Designing a minibinder against a bacterial endonuclease

The site on this bacterial endonuclease posed a problem of charge and shape. It was crowded with arginines, whose long, flexible side chains can pair with acids or lie against rings, and it also offered exposed loop backbone and a helix bearing a leucine and histidines. A 93-residue minibinder had to suit all of these at once. All structures and outcomes here were computed, so better and worse refer to predictions and never to measured affinities.

Target sequence: MTWHLYILRCCDGSLYTGIARDLQRRLHEHNHGARGARYTRSRRPVCLAYSERFESHGEALRREHQVKRMRREQKLALIRNPGLG

Starting binder: GELYIQIEVKSKKHLKKVAKAAKKYLDDNNIKYKIELEESKEPRIVIDFEDEDKITISEDEFYEVYTNLSLKLFKKFDDAIYFIEPGYDGPDQ

Co-folded model of the target and the binder:
């Protein structure tokens, strides 16, 4: 089952990390309605800046933890360097 | 920031059973929490790990709880859950 790790760029320039099975649906929820994250609802609109695919939920969760711990500059470096061979 | 877990279910009929499973996991692991069920058009469960503005769980313990709870709930209620999301964004944004 496919899971996505993603990074959003919020309207204030801040970055938000999450995971989802349906990336496009999740992006819509972040921008509309009540199902957005508390962080992003106050910082709309948001746009997709980066994503990675994983074949398992556990892999995506581990990656989410790693990325959420990154400093802003590390996240920006990840966004600029998509070649993950 | 705040430490919480948000569980969004596909319909109101799933709220109580998913919440019961979440409570059982948290109780079995002696985790202090507050839980709220929101029965709106977009039904959800919110689990907070703050008491009187104090966080009651370490960041490492929170991620262990979030990870294990997410895996457990999706395994049992895959057809009933849209997503489970943590409310922590890391050291800076």

Substitutions always refer to the binder, and each variant was made from the best design so far, called the parent sequence.

The first variant combined Y63N and F83W. Binder Y63 had rested against target H65, and binder F83 against target R26 and R35. The variant was predicted to underperform the parent sequence and was dropped. No reliable bound arrangement emerged, so the contacts could not explain the loss.

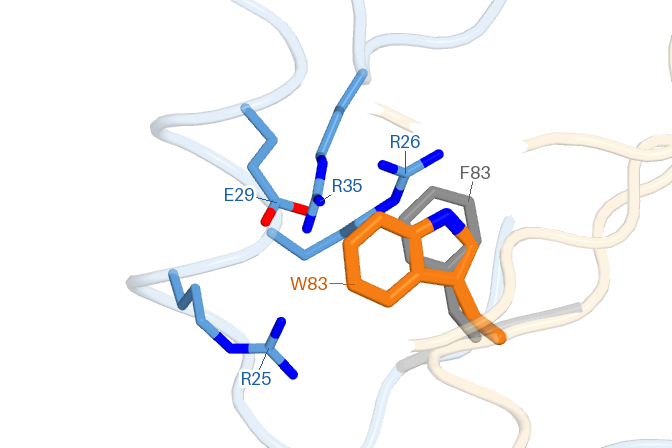
F83W is shown near target R25, R26, E29 and R35, with the old side chain gray, the new one orange and target residues blue. Dashes in these pictures mark polar contacts in a single prediction; the description keeps to bonds found in a majority of the models.

E2I and L71Q changed a glutamate paired with target R38 and a leucine lying against target H57 and L61. They likely made a far looser binder and were not kept. This complex was also too uncertain to interpret, though removing a salt bridge and putting an amide on a nonpolar patch could each have been costly.

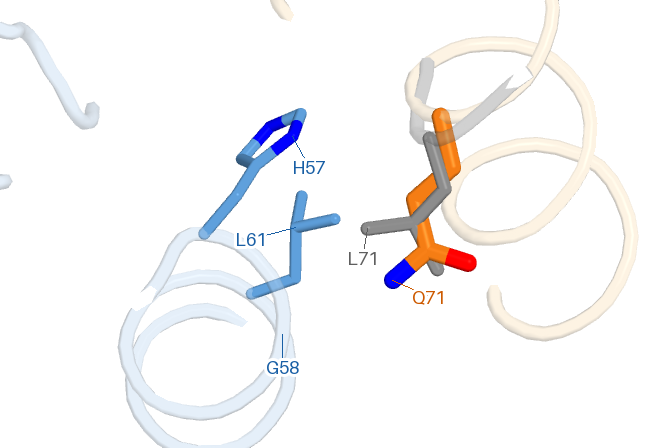
L71Q is shown near target H57, G58 and L61.

E42D shortened a loop glutamate that touched target A34 and R35 and formed a salt bridge with the latter. The variant's predicted hold was neither firmer nor looser, and the parent sequence stayed. The aspartate kept both neighbors but lost the salt bridge, which therefore seemed dispensable.

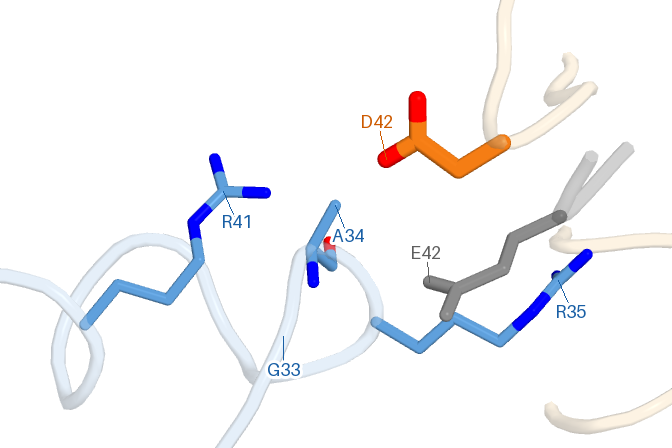
E42D is shown near target G33, A34, R35 and R41.

E42D was then paired with Y82I, at a strand tyrosine that also lay against target R35. Predicted affinity fell, and the pair was discarded. Binder I82 still reached that arginine, but binder D42 and F83 no longer did. Since E42D alone had been neutral, the isoleucine or the combination was probably responsible.

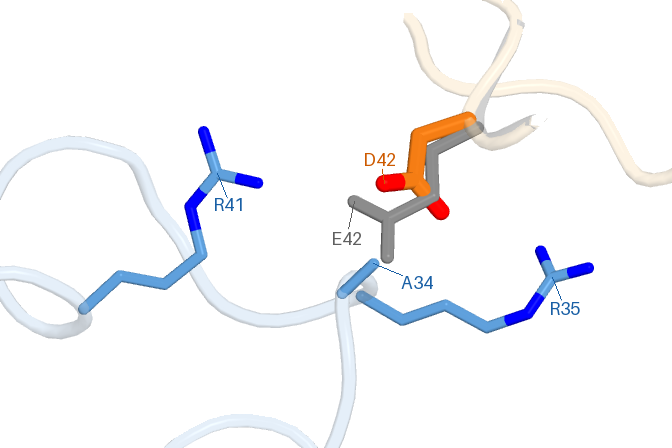
E42D is shown near target A34, R35 and R41, with the old binder laid onto the new pose.

F83V and E85D shrank two residues on the same strand. The phenylalanine had touched target R26 and R35, while the glutamate had hydrogen-bonded to target Y16 and paired with R26. Predicted binding went up, and this became the parent sequence. Both new residues kept the link to target R26, while the other contacts lapsed. Smaller side chains may have let the strand seat better, but the contacts alone did not account for the gain.

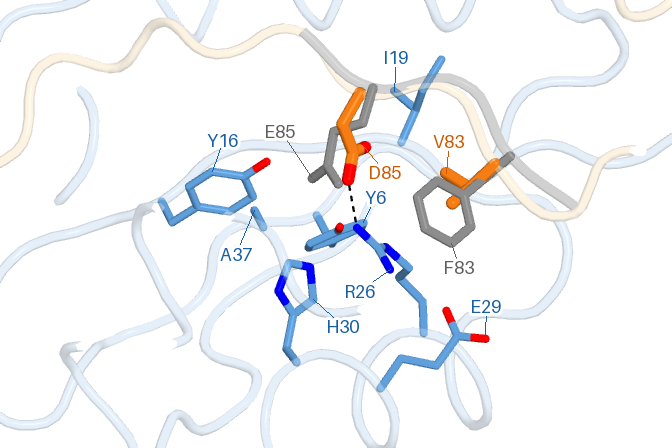
F83V and E85D are shown near target Y16, I19, R26 and E29.

E8R and Y82F altered a strand glutamate salt-bridged to target R35 and the tyrosine now lying against target R25 and R35. The variant lost heavily on predicted affinity and was set aside. Binder R8 sat close to target R26 and R35, F82 found no lasting partner, and binder E42 and R44 lost hydrogen bonds to the target's loop backbone. Repulsion between arginines was a plausible cause, although neither substitution was tested alone.

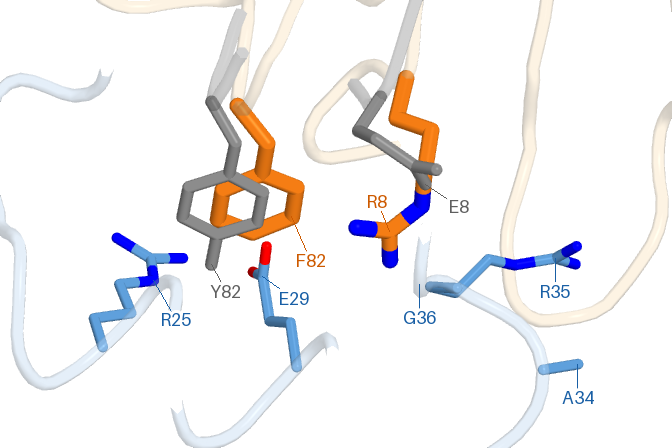
E8R and Y82F are shown near target R25, E29, A34, R35 and G36.

Y82W came with Q93Y, at a terminal glutamine that only grazed target R72. The variant was predicted to bind less well than the parent sequence, which was retained. The tryptophan kept the tyrosine's contacts with target R25 and R35 and hydrogen-bonded to target E29, while binder Y93 made only glancing contact. Binder E8 now lay near target E29, a repulsion that may have outweighed the new bond.

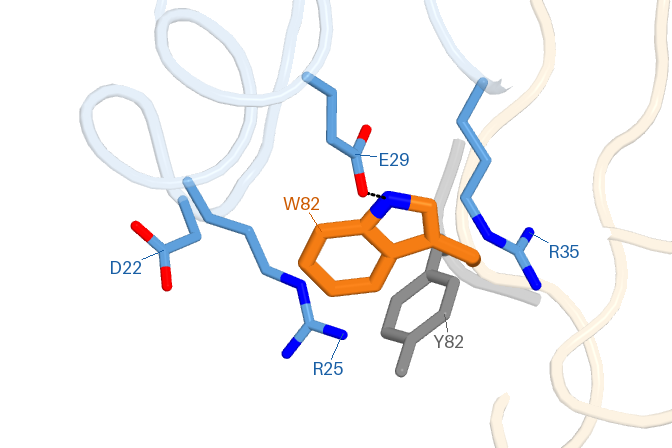
Y82W is shown near target D22, R25, E29 and R35.

T67F and Y82D changed a helix threonine touching target L61 and, again, the tyrosine beside target R25 and R35. They likely made a tighter binder, and both were carried forward. Binder F67 spread across target G58, L61 and R62, and binder D82 formed a salt bridge with target R35. Broader nonpolar contact and a complementary charge could both have helped.

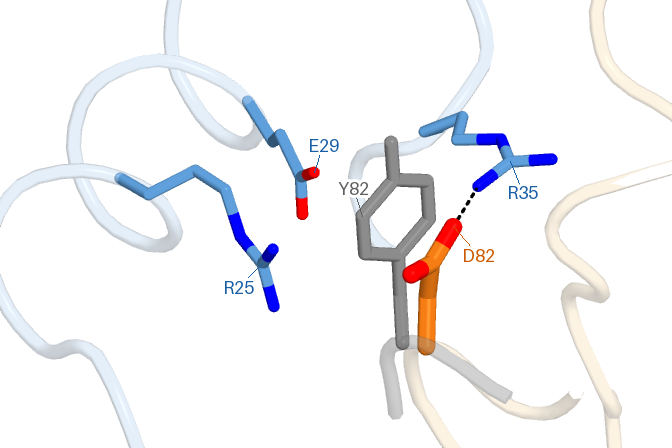
Y82D is shown near target R25, E29 and R35.

E8N replaced the glutamate that paired with target R35 but also sat near target E29. The predicted hold was far firmer, and the variant became the parent sequence. The asparagine hydrogen-bonded to target E29 and the backbone of R35, while binder Y4 and Q6 gained bonds to the backbone of target R38 and of R35 and G36, respectively. A neutral amide apparently relieved the repulsion and let the whole strand engage the loop, which was worth more than the salt bridge.

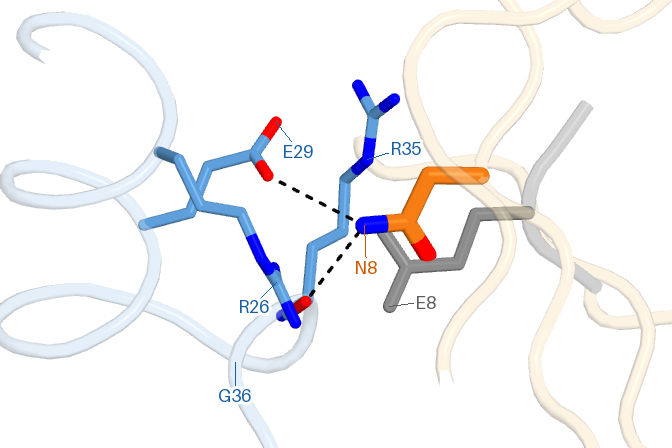
E8N is shown near target R26, E29, R35 and G36.

Y4I and Y63T removed two tyrosines. Binder Y4 had touched target R38 and bonded to its backbone, and binder Y63 had touched target H65 and bonded to the backbone of L61. Predicted affinity fell, so neither was kept. Both hydrogen bonds disappeared, as did the one between binder N8 and target E29. The isoleucine still met target R38, but the threonine hardly reached H65, suggesting that it was too small.

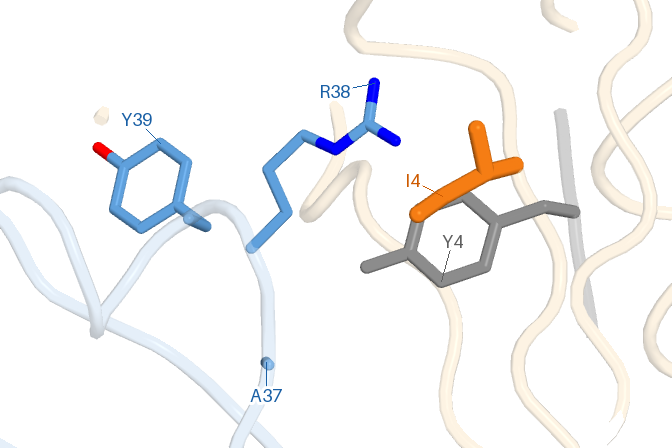
Y4I is shown near target A37, R38 and Y39.

The same tyrosines were next changed by Y4M and Y63W. Predicted binding stayed put, and so did the parent sequence. The tyrosine hydrogen bonds were again absent, but binder M4 touched target R38 and binder W63 covered target E64, H65 and K68. Those bonds thus seemed replaceable, perhaps when a large ring supplied enough surface.

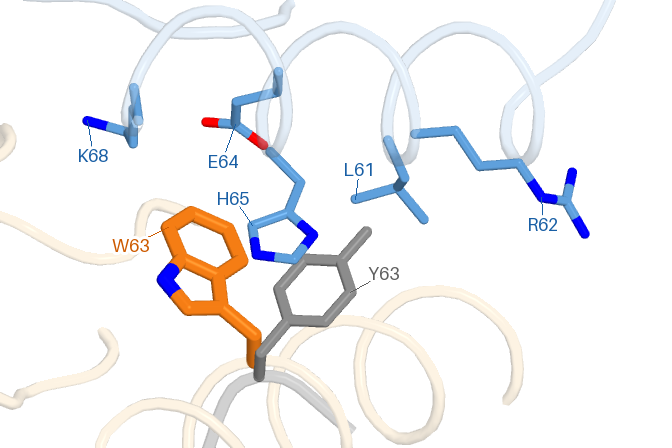
Y63W is shown near target L61, R62, E64, H65 and K68.

L71W and F74W enlarged the helix leucine against target H57 and L61 and the phenylalanine against target W3, R21 and H57. The variant lost by a wide margin on predicted affinity and was dropped. Binder W74 kept its neighbors, but W71 left target L61 and only brushed H57. Hydrogen bonds elsewhere also vanished, suggesting that the added bulk disturbed a close fit.

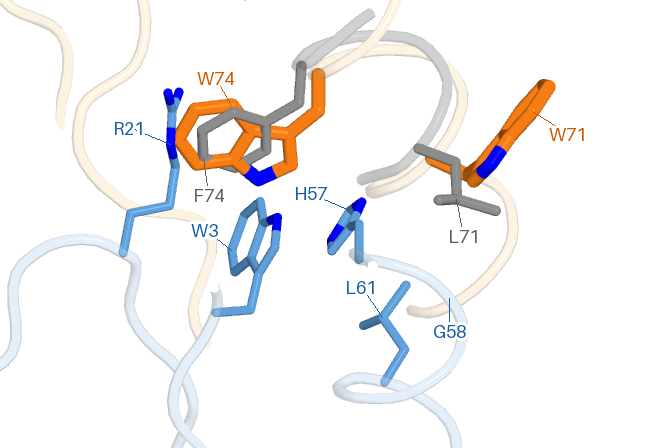
L71W and F74W are shown near target W3, R21, H57, G58 and L61.

Q6E and V46W changed the glutamine bonded to the backbone of target R35 and G36, and a strand valine at the fringe of target R38. The variant was predicted to underperform the parent sequence and was not adopted. Binder E6 shifted to target A37 and the backbone of R38, and W46 leaned on that arginine. Binder Y4 and N8 lost their bonds to target R38 and E29, so the strand's network had probably been upset.

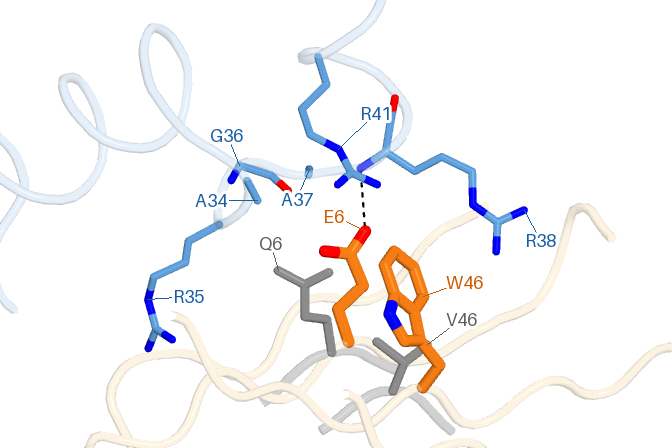
Q6E and V46W are shown near target R35, G36, A37 and R38.

N8S and D92F replaced the asparagine bonded to target E29 and R35, and a tail aspartate that touched target R71 and R72 and hydrogen-bonded to R72 and K75. They likely made a much looser binder and were discarded. The serine scarcely reached target R35, and the phenylalanine had no stable contact. Either lost anchor could have explained the drop.

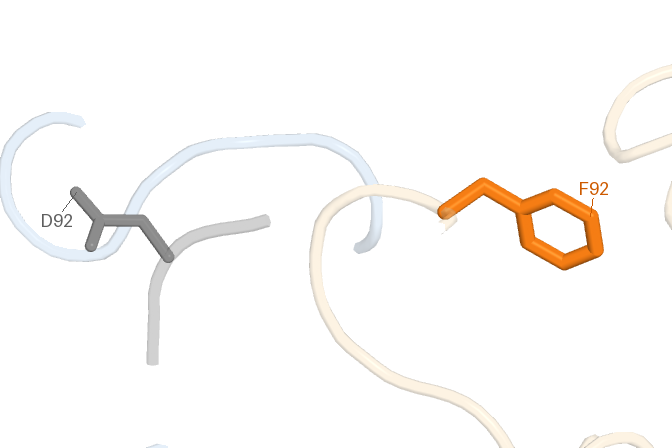
D92F is shown with the old binder laid onto the new pose and no target residue close enough to draw.

Q6L alone changed the glutamine that bonded to the backbone of target R35 and G36. The predicted hold was looser, and the parent sequence stood. The leucine turned to target R38, and binder Y4 and N8 again lost their bonds to target R38 and E29. As with glutamate, a side chain unable to donate hydrogen bonds seemed a poor substitute for the amide.

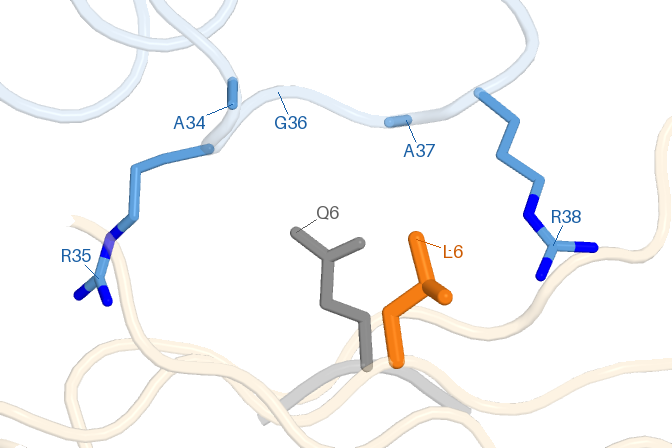
Q6L is shown near target A34, R35, G36, A37 and R38.

D78T and D89V removed loop aspartates paired with target R21 and K68, respectively, the latter also touching target Y16. Predicted affinity held, and the parent sequence was unchanged. Binder T78 kept a backbone hydrogen bond to target R21, while V89 had no steady partner. These salt bridges may have contributed little, or new contacts along the binder's tail may have compensated.

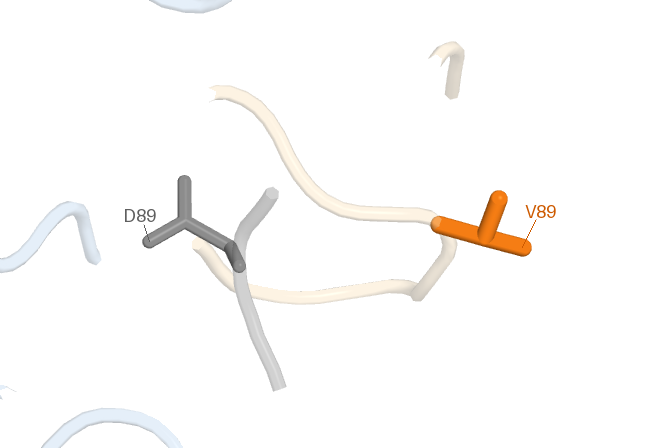
D89V is shown with the old binder laid onto the new pose and no target residue close enough to draw.

F67Y added a hydroxyl to the ring lying against target L61 and R62. The variant tied on predicted affinity and was not carried forward. The tyrosine stayed on target L61 and hydrogen-bonded to R62, so the ring probably mattered more than its tip.

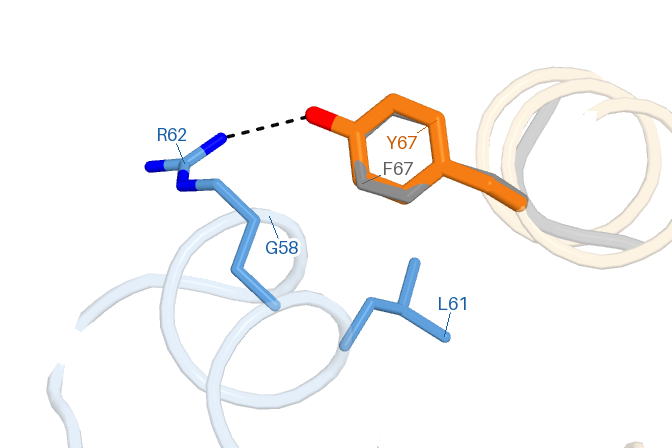
F67Y is shown near target G58, L61 and R62.

The best design carried F83V, E85D, T67F, Y82D and E8N. Its modelled interface was confident, and it was predicted to bind far better than the starting binder.

Final binder: GELYIQINVKSKKHLKKVAKAAKKYLDDNNIKYKIELEESKEPRIVIDFEDEDKITISEDEFYEVYFNLSLKLFKKFDDAIDVIDPGYDGPDQ

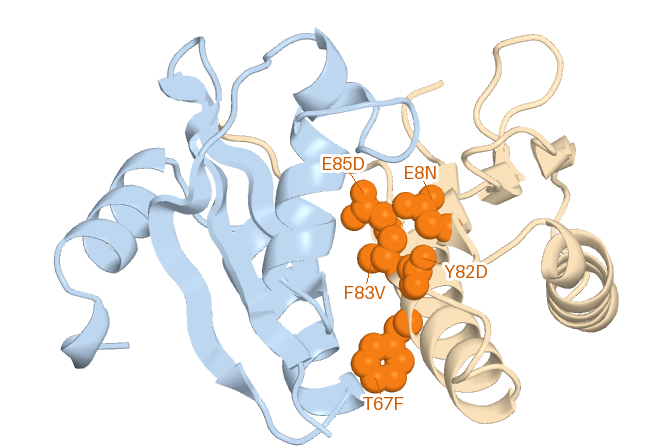
The whole final complex is shown with the target pale blue, the binder pale orange and the side chains that differ from the start as orange spheres.

The predictions favored neutral amides at binder positions 6 and 8, where they could bond to the backbone of target R35 and G36 and to the side chain of E29. Along the target helix around H57 and L61, they favored an aromatic ring at binder position 67, a large ring at 63, and the original L71 and F74. Facing target R25, R26 and R35, they favored short acids at binder positions 82 and 85 with valine at 83, although these arrived in paired substitutions. The original D92 was also the safer choice beside target R72.

The predictions argued against either charge at binder position 8 and against leucine or glutamate at 6. Variants with a nonpolar replacement at 82, a small residue at 63, or glutamine or tryptophan at 71 also fared worse, always alongside another substitution. Salt bridges from binder positions 42, 78 and 89 appeared optional, so even on this arginine-rich surface, close fit and backbone hydrogen bonds seemed to count for more than pairing every charge.